Side-chain replacements in a minibinder against an adenine glycosylase

The surface that this 80-residue minibinder covered on its target, an adenine glycosylase from Coriobacteriia, was mostly helical, with aromatic and aliphatic side chains set among charged ones. All structures and binding outcomes described here were computed, and none was measured.

The target, possibly one domain of the enzyme: QGLGYNRRALALKRTADTCAAEGAGRLPETYEGMLALPGIGPATAAGVVAFAYQRPAVYLETNVRSVFLHELFPEEEAVSDKVLLPLVEAAAFHPAAAADPRRWYYGLLDYGAHLKATVPNPSRRSAGHSRQSAFEGSRRQKRAWITRRVLAAPEGVSRAAVLADLNAAELASGRPEVDPPLFDSIVADLLTEGFFREENDTLTP

The starting binder: DILEALIRAIRRYREGSMSEEEQRRFKRVVAMFREDLEDILDEAEEDFFETDDEEEKERIVDRAKIRIILLLLKFDMALR

The starting design, which served as the first lead, bound in the model mainly through helix 3. Its Ile66, Ile69, Leu70, Leu73 and Met77 lay along a nonpolar strip that included the target's Trp104, Leu108, Phe68 and Leu87. Alongside, binder Asp62, Arg63 and Arg67 formed salt bridges with target Arg103, Asp110 and Glu71, respectively.

The first candidate carried K57R, at a helix 3 lysine with no lasting target contact. The replacement seemed to leave predicted affinity where it was. Arginine kept the charge and also stayed clear of the target, and a new salt bridge from binder Asp47 to target Arg131 brought no evident benefit. The starting design remained the current lead.

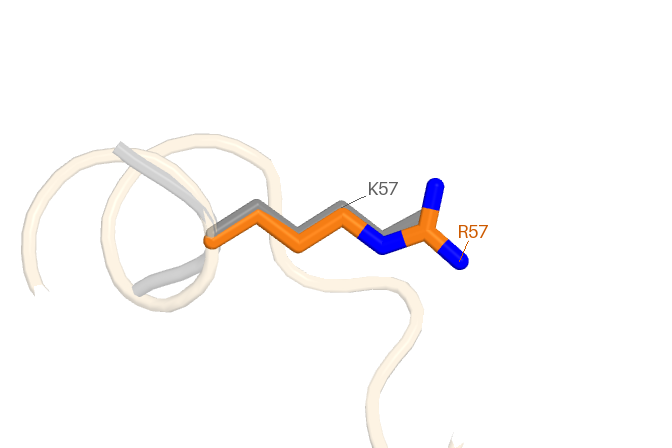
K57R, with the old side chain in gray and the new in orange; target residues, otherwise blue, are too distant to be drawn. These views use one predicted model apiece and draw its polar contacts as dashes; the text follows the consensus of the predictions, so the two can differ.

A31G+A78E replaced two alanines, in helices 2 and 3, neither in steady contact with the target. For this variant, modelled binding probably improved, and it became the current lead. Gly31 grazed target Phe195, while Glu78 found no partner. Binder Met32 now rested against target Thr147, and binder Glu35 came near the like-charged target Glu193. Losing a methyl group may have let helix 2 settle closer, but neither replacement was tried alone.

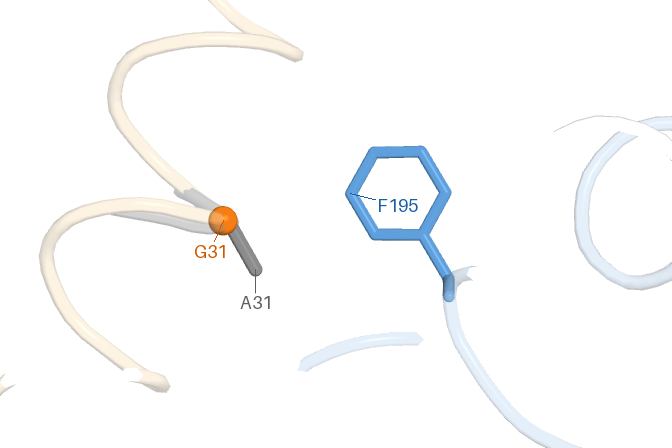
A31G, shown with target Phe195.

R28S+G31D altered helix 2 where Arg28 lay against target Leu151 and Gly31 brushed target Phe195. With these on the binder, predicted binding went down relative to the current lead, and both were dropped. The binder shifted, leaving Ser28 only just touching target Arg143 and Glu193, and Asp31 without a partner. Binder Met32 left target Thr147, and binder Glu35 lost a salt bridge to target Arg143. Either shortening the arginine or putting a charge near an aromatic ring could have unsettled the helix.

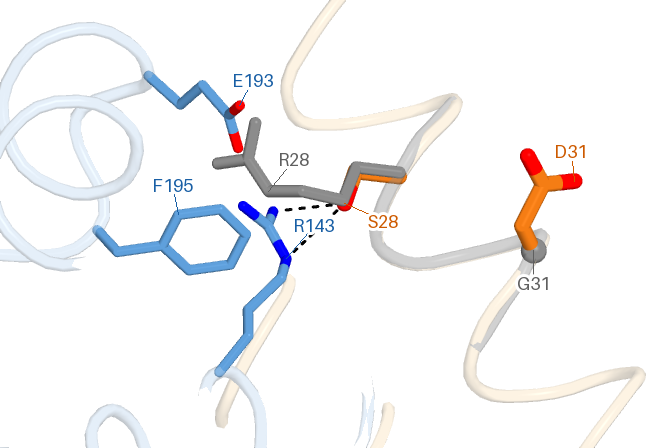
R28S+G31D, shown with target Arg143, Glu193 and Phe195.

I66K+I69Q changed two isoleucines of helix 3. Ile66 had sat against target Trp104, Gly107 and Leu108, and Ile69 against target Ala91, His94 and Trp104. The computed binding outlook was strongly negative, and the lead stood. The candidate could not be placed reliably on the target, so its contacts were unknown. Burying charged or polar groups against a nonpolar surface strips them of water with little in return, which probably explained the loss.

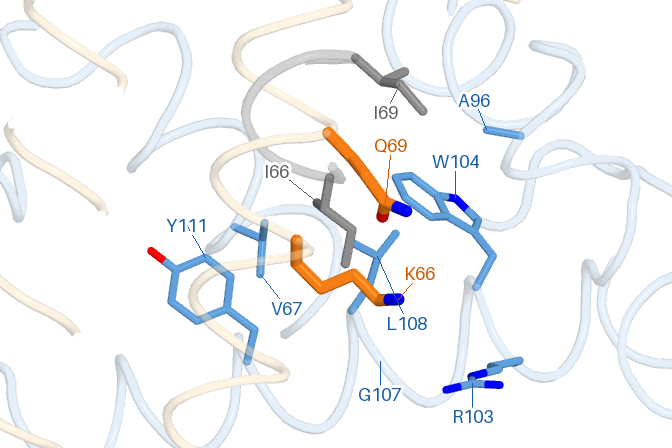
I66K+I69Q, shown with target residues including Trp104, Gly107 and Leu108.

In M32Q+K74Y, the outgoing methionine had leaned on target Thr147 and Arg148, and the lysine had skimmed target Leu72. This candidate's predicted affinity came out behind that of the current lead, which was kept. In a shifted pose, Gln32 held no steady contact, Tyr74 merely skimmed the same leucine, and binder Ile69 parted from target Ala91. Loss of the methionine's nonpolar packing was a plausible cause, although the tyrosine may have contributed.

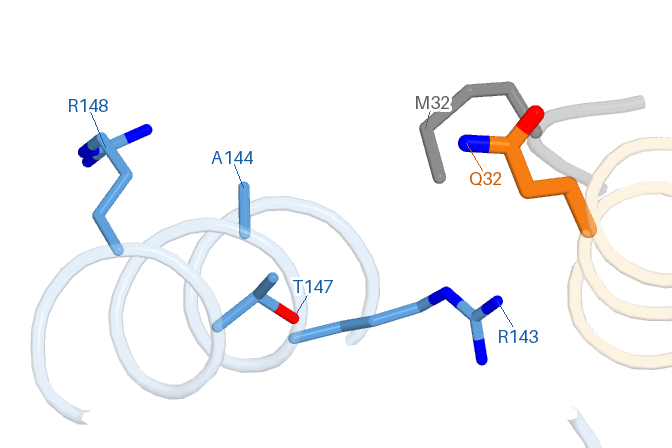
M32Q, shown with target Arg143, Ala144, Thr147 and Arg148.

L72E replaced the binder's own Leu72, a helix 3 residue in marginal contact with target His94. It appeared to leave predicted affinity higher, and the candidate became the current lead. Glu72 formed a hydrogen bond with target His94 and a salt bridge with target Arg148, so an acid probably suited this polar, positive spot better than leucine had.

The pose also moved, changing how helix 2 met the target. Binder Phe33 and Leu37 came to lie on target Arg148, with Leu37 also reaching target Ala144, while binder Met32 and Glu35 gave up target Thr147 and Arg143. One replacement had thus rearranged contacts well beyond its own position.

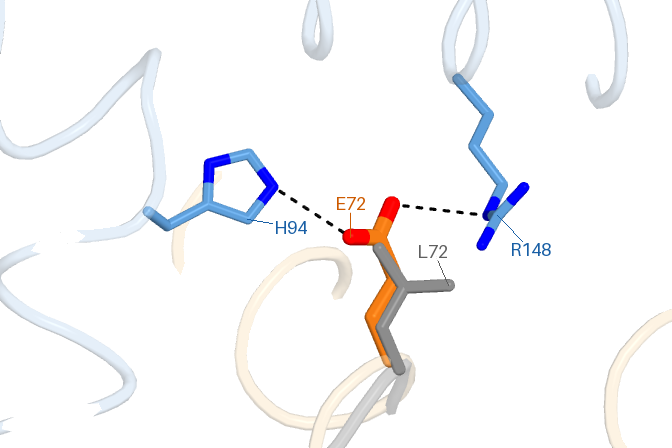
L72E, shown with target His94 and Arg148.

L6T+K27E involved Leu6 of helix 1, which had lightly touched target Arg148, and Lys27 of helix 2, which had no steady target contact. Modelled binding probably improved for this variant, and both replacements entered the current lead. Neither new residue engaged the target, so the contacts did not explain the gain. A more negative binder might have suited the arginine-rich site, but that remained conjecture.

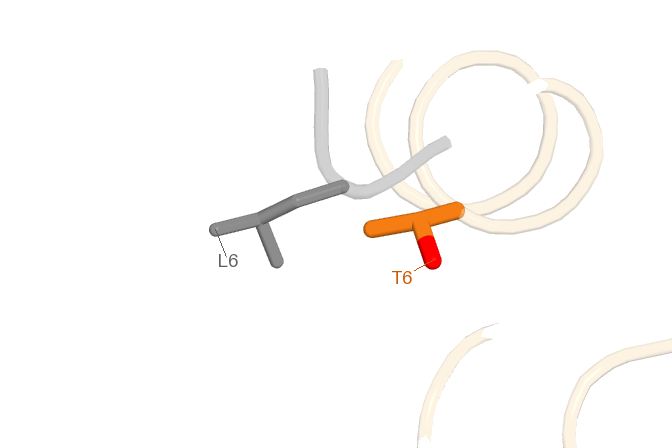
L6T, with no target residue near enough to be drawn.

D36Q+L41W fell in helix 2. Asp36 had formed a salt bridge with target Arg125, while Leu41 had nestled among target Arg143, Ala144, Thr147 and Phe195, with a backbone hydrogen bond to Arg143. Predicted binding went sharply down against the current lead, and the pair was discarded. Neither new residue kept a target contact, and as the binder moved, its Phe33 and Leu37 lost packing too. Tryptophan may have been too bulky for the leucine's niche, though its effect could not be separated from the missing salt bridge.

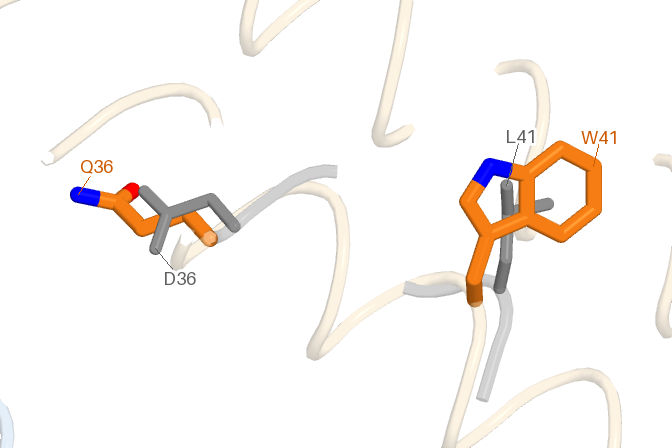
D36Q+L41W, with no target residue near enough to be drawn.

D39E+R59L exchanged Asp39, which had paired with target Arg125 and Arg140, and Arg59, which had rested on target Asp110. The computed outlook was likely neutral, so the lead did not change. Glu39 only grazed target Arg140, whereas Leu59 lay against target Tyr106 and Asp110. Added packing may have offset the lost salt bridges, or neither position mattered much.

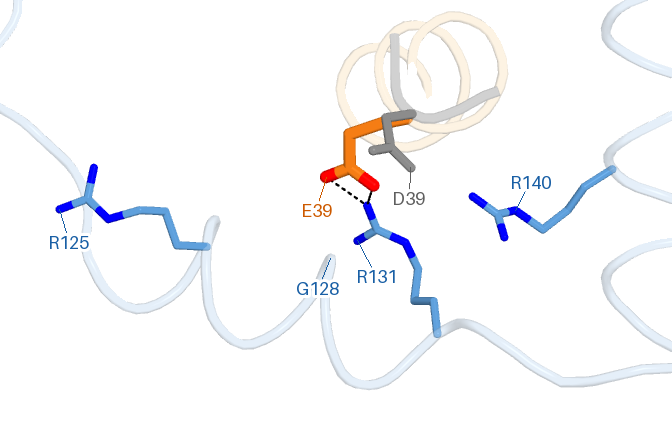
D39E, shown with target Arg125, Gly128, Arg131 and Arg140.

I66M+R67V changed neighbours in helix 3. Ile66 had contacted target Trp104, Gly107 and Leu108, and Arg67 had formed a salt bridge with target Glu71 while lying along target Tyr111. Predicted affinity came out far behind the current lead, and neither replacement was kept. Met66 retained the isoleucine's partners and added Tyr111, but Val67 touched Glu71 with no charge to offer it. The broken salt bridge was a likely contributor, and flexible methionine may also have fitted less well than isoleucine.

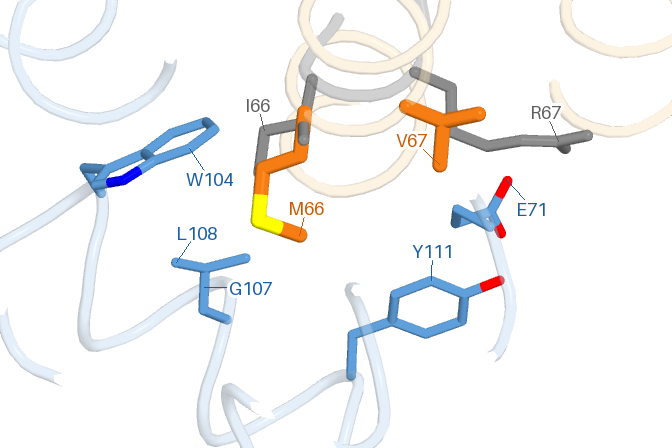
I66M+R67V, shown with target Glu71, Trp104, Gly107, Leu108 and Tyr111.

E22A+K65V removed Glu22, which had no steady target contact, and Lys65, which had stretched across target Leu151 and Phe195 and hydrogen-bonded to the Phe195 backbone. The pair seemed to leave predicted affinity much lower, and it was set aside. Neither new residue engaged the target. The pose shifted, and binder Phe33, Leu37 and Glu38 lost packing, although binder Asp36 gained a salt bridge to target Arg140. Valine lacks both lysine's reach and its amino group, making K65V the likelier cause.

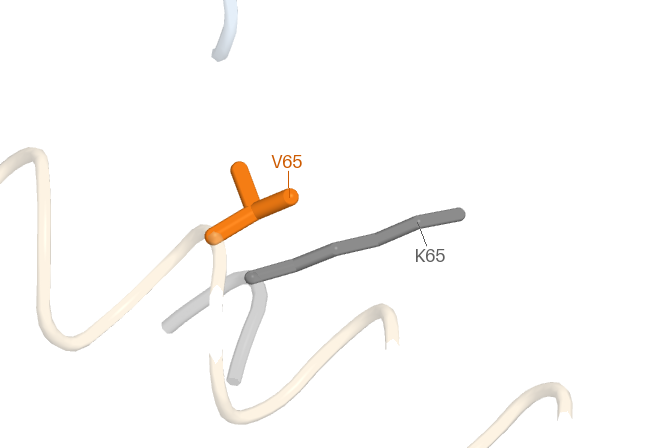
K65V, with no target residue near enough to be drawn.

In E46A+I69V, the glutamate had formed a salt bridge with target Arg124, and the isoleucine had sat against target His94 and Trp104. Modelled binding probably deteriorated, and by a wide margin, so the lead was retained. No dependable bound arrangement emerged. Both replacements shortened side chains that touched the target, and the lost charge pair, looser nonpolar packing or both could have been responsible.

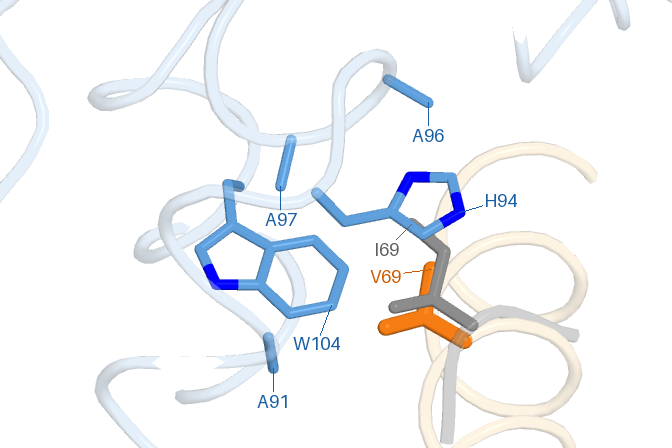
I69V laid onto the earlier pose, with target Ala91, His94, Ala96, Ala97 and Trp104.

K65F changed only the binder lysine that had lain across target Leu151 and Phe195 and bonded to the latter's backbone. With phenylalanine there, predicted binding fell far below the current lead, which stayed in place. Phe65 met target Ala96 and Trp104 instead, and in the shifted pose binder Phe33, Leu37 and Glu38 again lost packing. Together with the valine candidate, this suggested that the lysine's long chain and hydrogen bond held the binder in register, a job that nonpolar contact alone could not do.

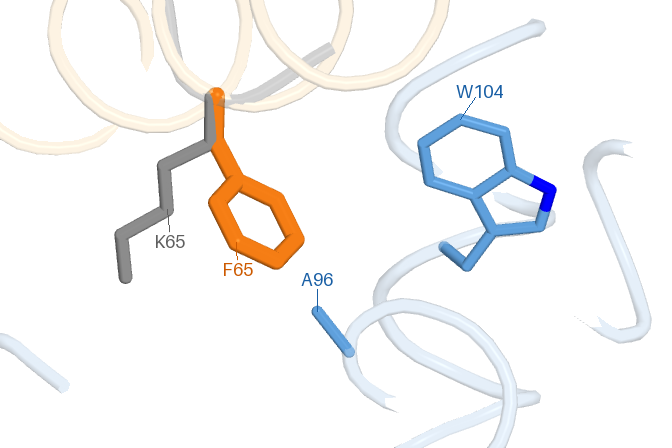
K65F, shown with target Ala96 and Trp104.

E38D+K74R preserved both charges. Glu38 had touched target Gln141 and formed a salt bridge with target Arg140, and Lys74 had leaned on target Leu72. Predicted affinity came out about even with the current lead, and the pair was not adopted. Asp38 kept the salt bridge but no longer reached Gln141, while Arg74 touched target Leu72 and Pro74. The shorter acid apparently sufficed, at least in this pairing.

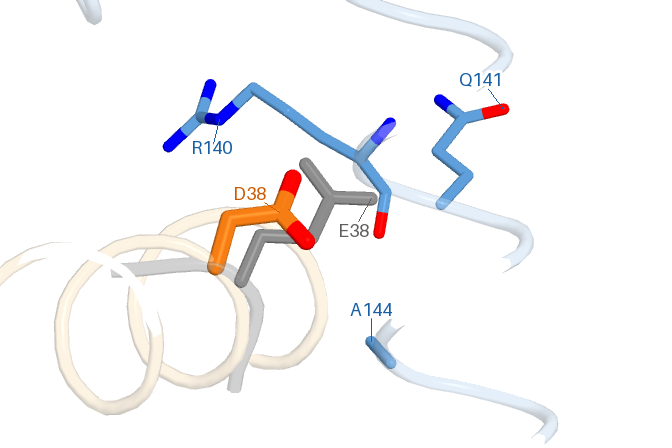
E38D, shown with target Arg140, Gln141 and Ala144.

E38R put arginine in place of the same binder glutamate, the partner of target Arg140 and Gln141. This appeared to leave predicted affinity far lower, and the lead held. In a shifted pose, Arg38 paired with target Glu193 but sat near the positive target Arg143, and binder Phe33, Leu37 and Leu41 lost contacts. Since aspartate had been tolerated, charge probably mattered more than length here, with the target's arginines repelling a positive side chain.

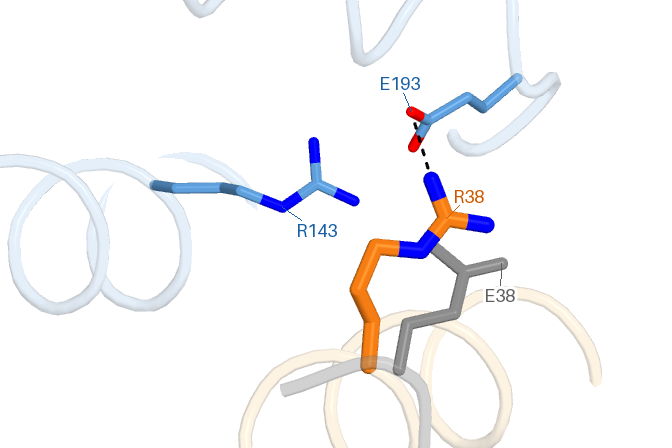
E38R, shown with target Arg143 and Glu193.

K74R was also tried alone, at the binder lysine that rested on target Leu72. Modelled binding probably persisted unchanged, and the replacement was not carried forward. Arg74 made only glancing contact with target Glu71, Leu72 and Pro74, suggesting that either long, positive side chain served equally well.

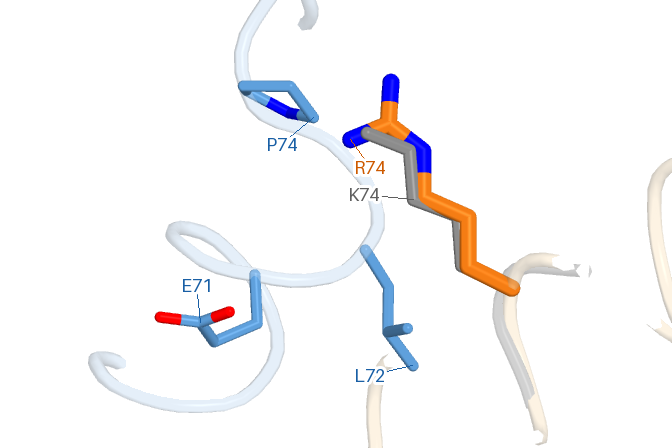
K74R, shown with target Glu71, Leu72 and Pro74.

The best design overall carried L6T+K27E+A31G+L72E+A78E. It was predicted to bind far better than the starting design, with a confidently modelled interface.

Its sequence was: DILEATIRAIRRYREGSMSEEEQRRFERVVGMFREDLEDILDEAEEDFFETDDEEEKERIVDRAKIRIILLELKFDMELR

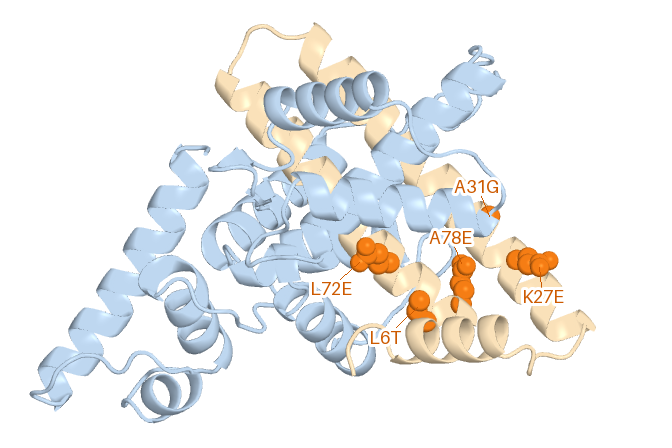
The final complex, with the target in pale blue, the binder in pale orange and side chains that differ from the start as orange spheres.

The predictions favored a binder that met two kinds of surface. Against the target's nonpolar strip around Trp104, they favored keeping binder Ile66 and Ile69, with Arg67 beside them to pair with target Glu71. Even mild changes at those isoleucines belonged to candidates that fared much worse, though none was tested alone. Single replacements gave clearer support for binder Lys65, reaching the backbone of target Phe195, and binder Glu72, engaging target His94 and Arg148.

Against the target's arginine-rich patch, the predictions favored an acidic helix 2, most clearly an acid at binder position 38 facing target Arg140. Paired replacements also argued for keeping binder Asp36, Glu46 and a leucine-sized residue at 41, while position 74 accepted lysine or arginine. The changes to avoid were a positive charge at binder position 38, nonpolar residues at 65 and, less certainly, polar residues at 66 and 69, loss of the charge at 67 or a bulky ring at 41.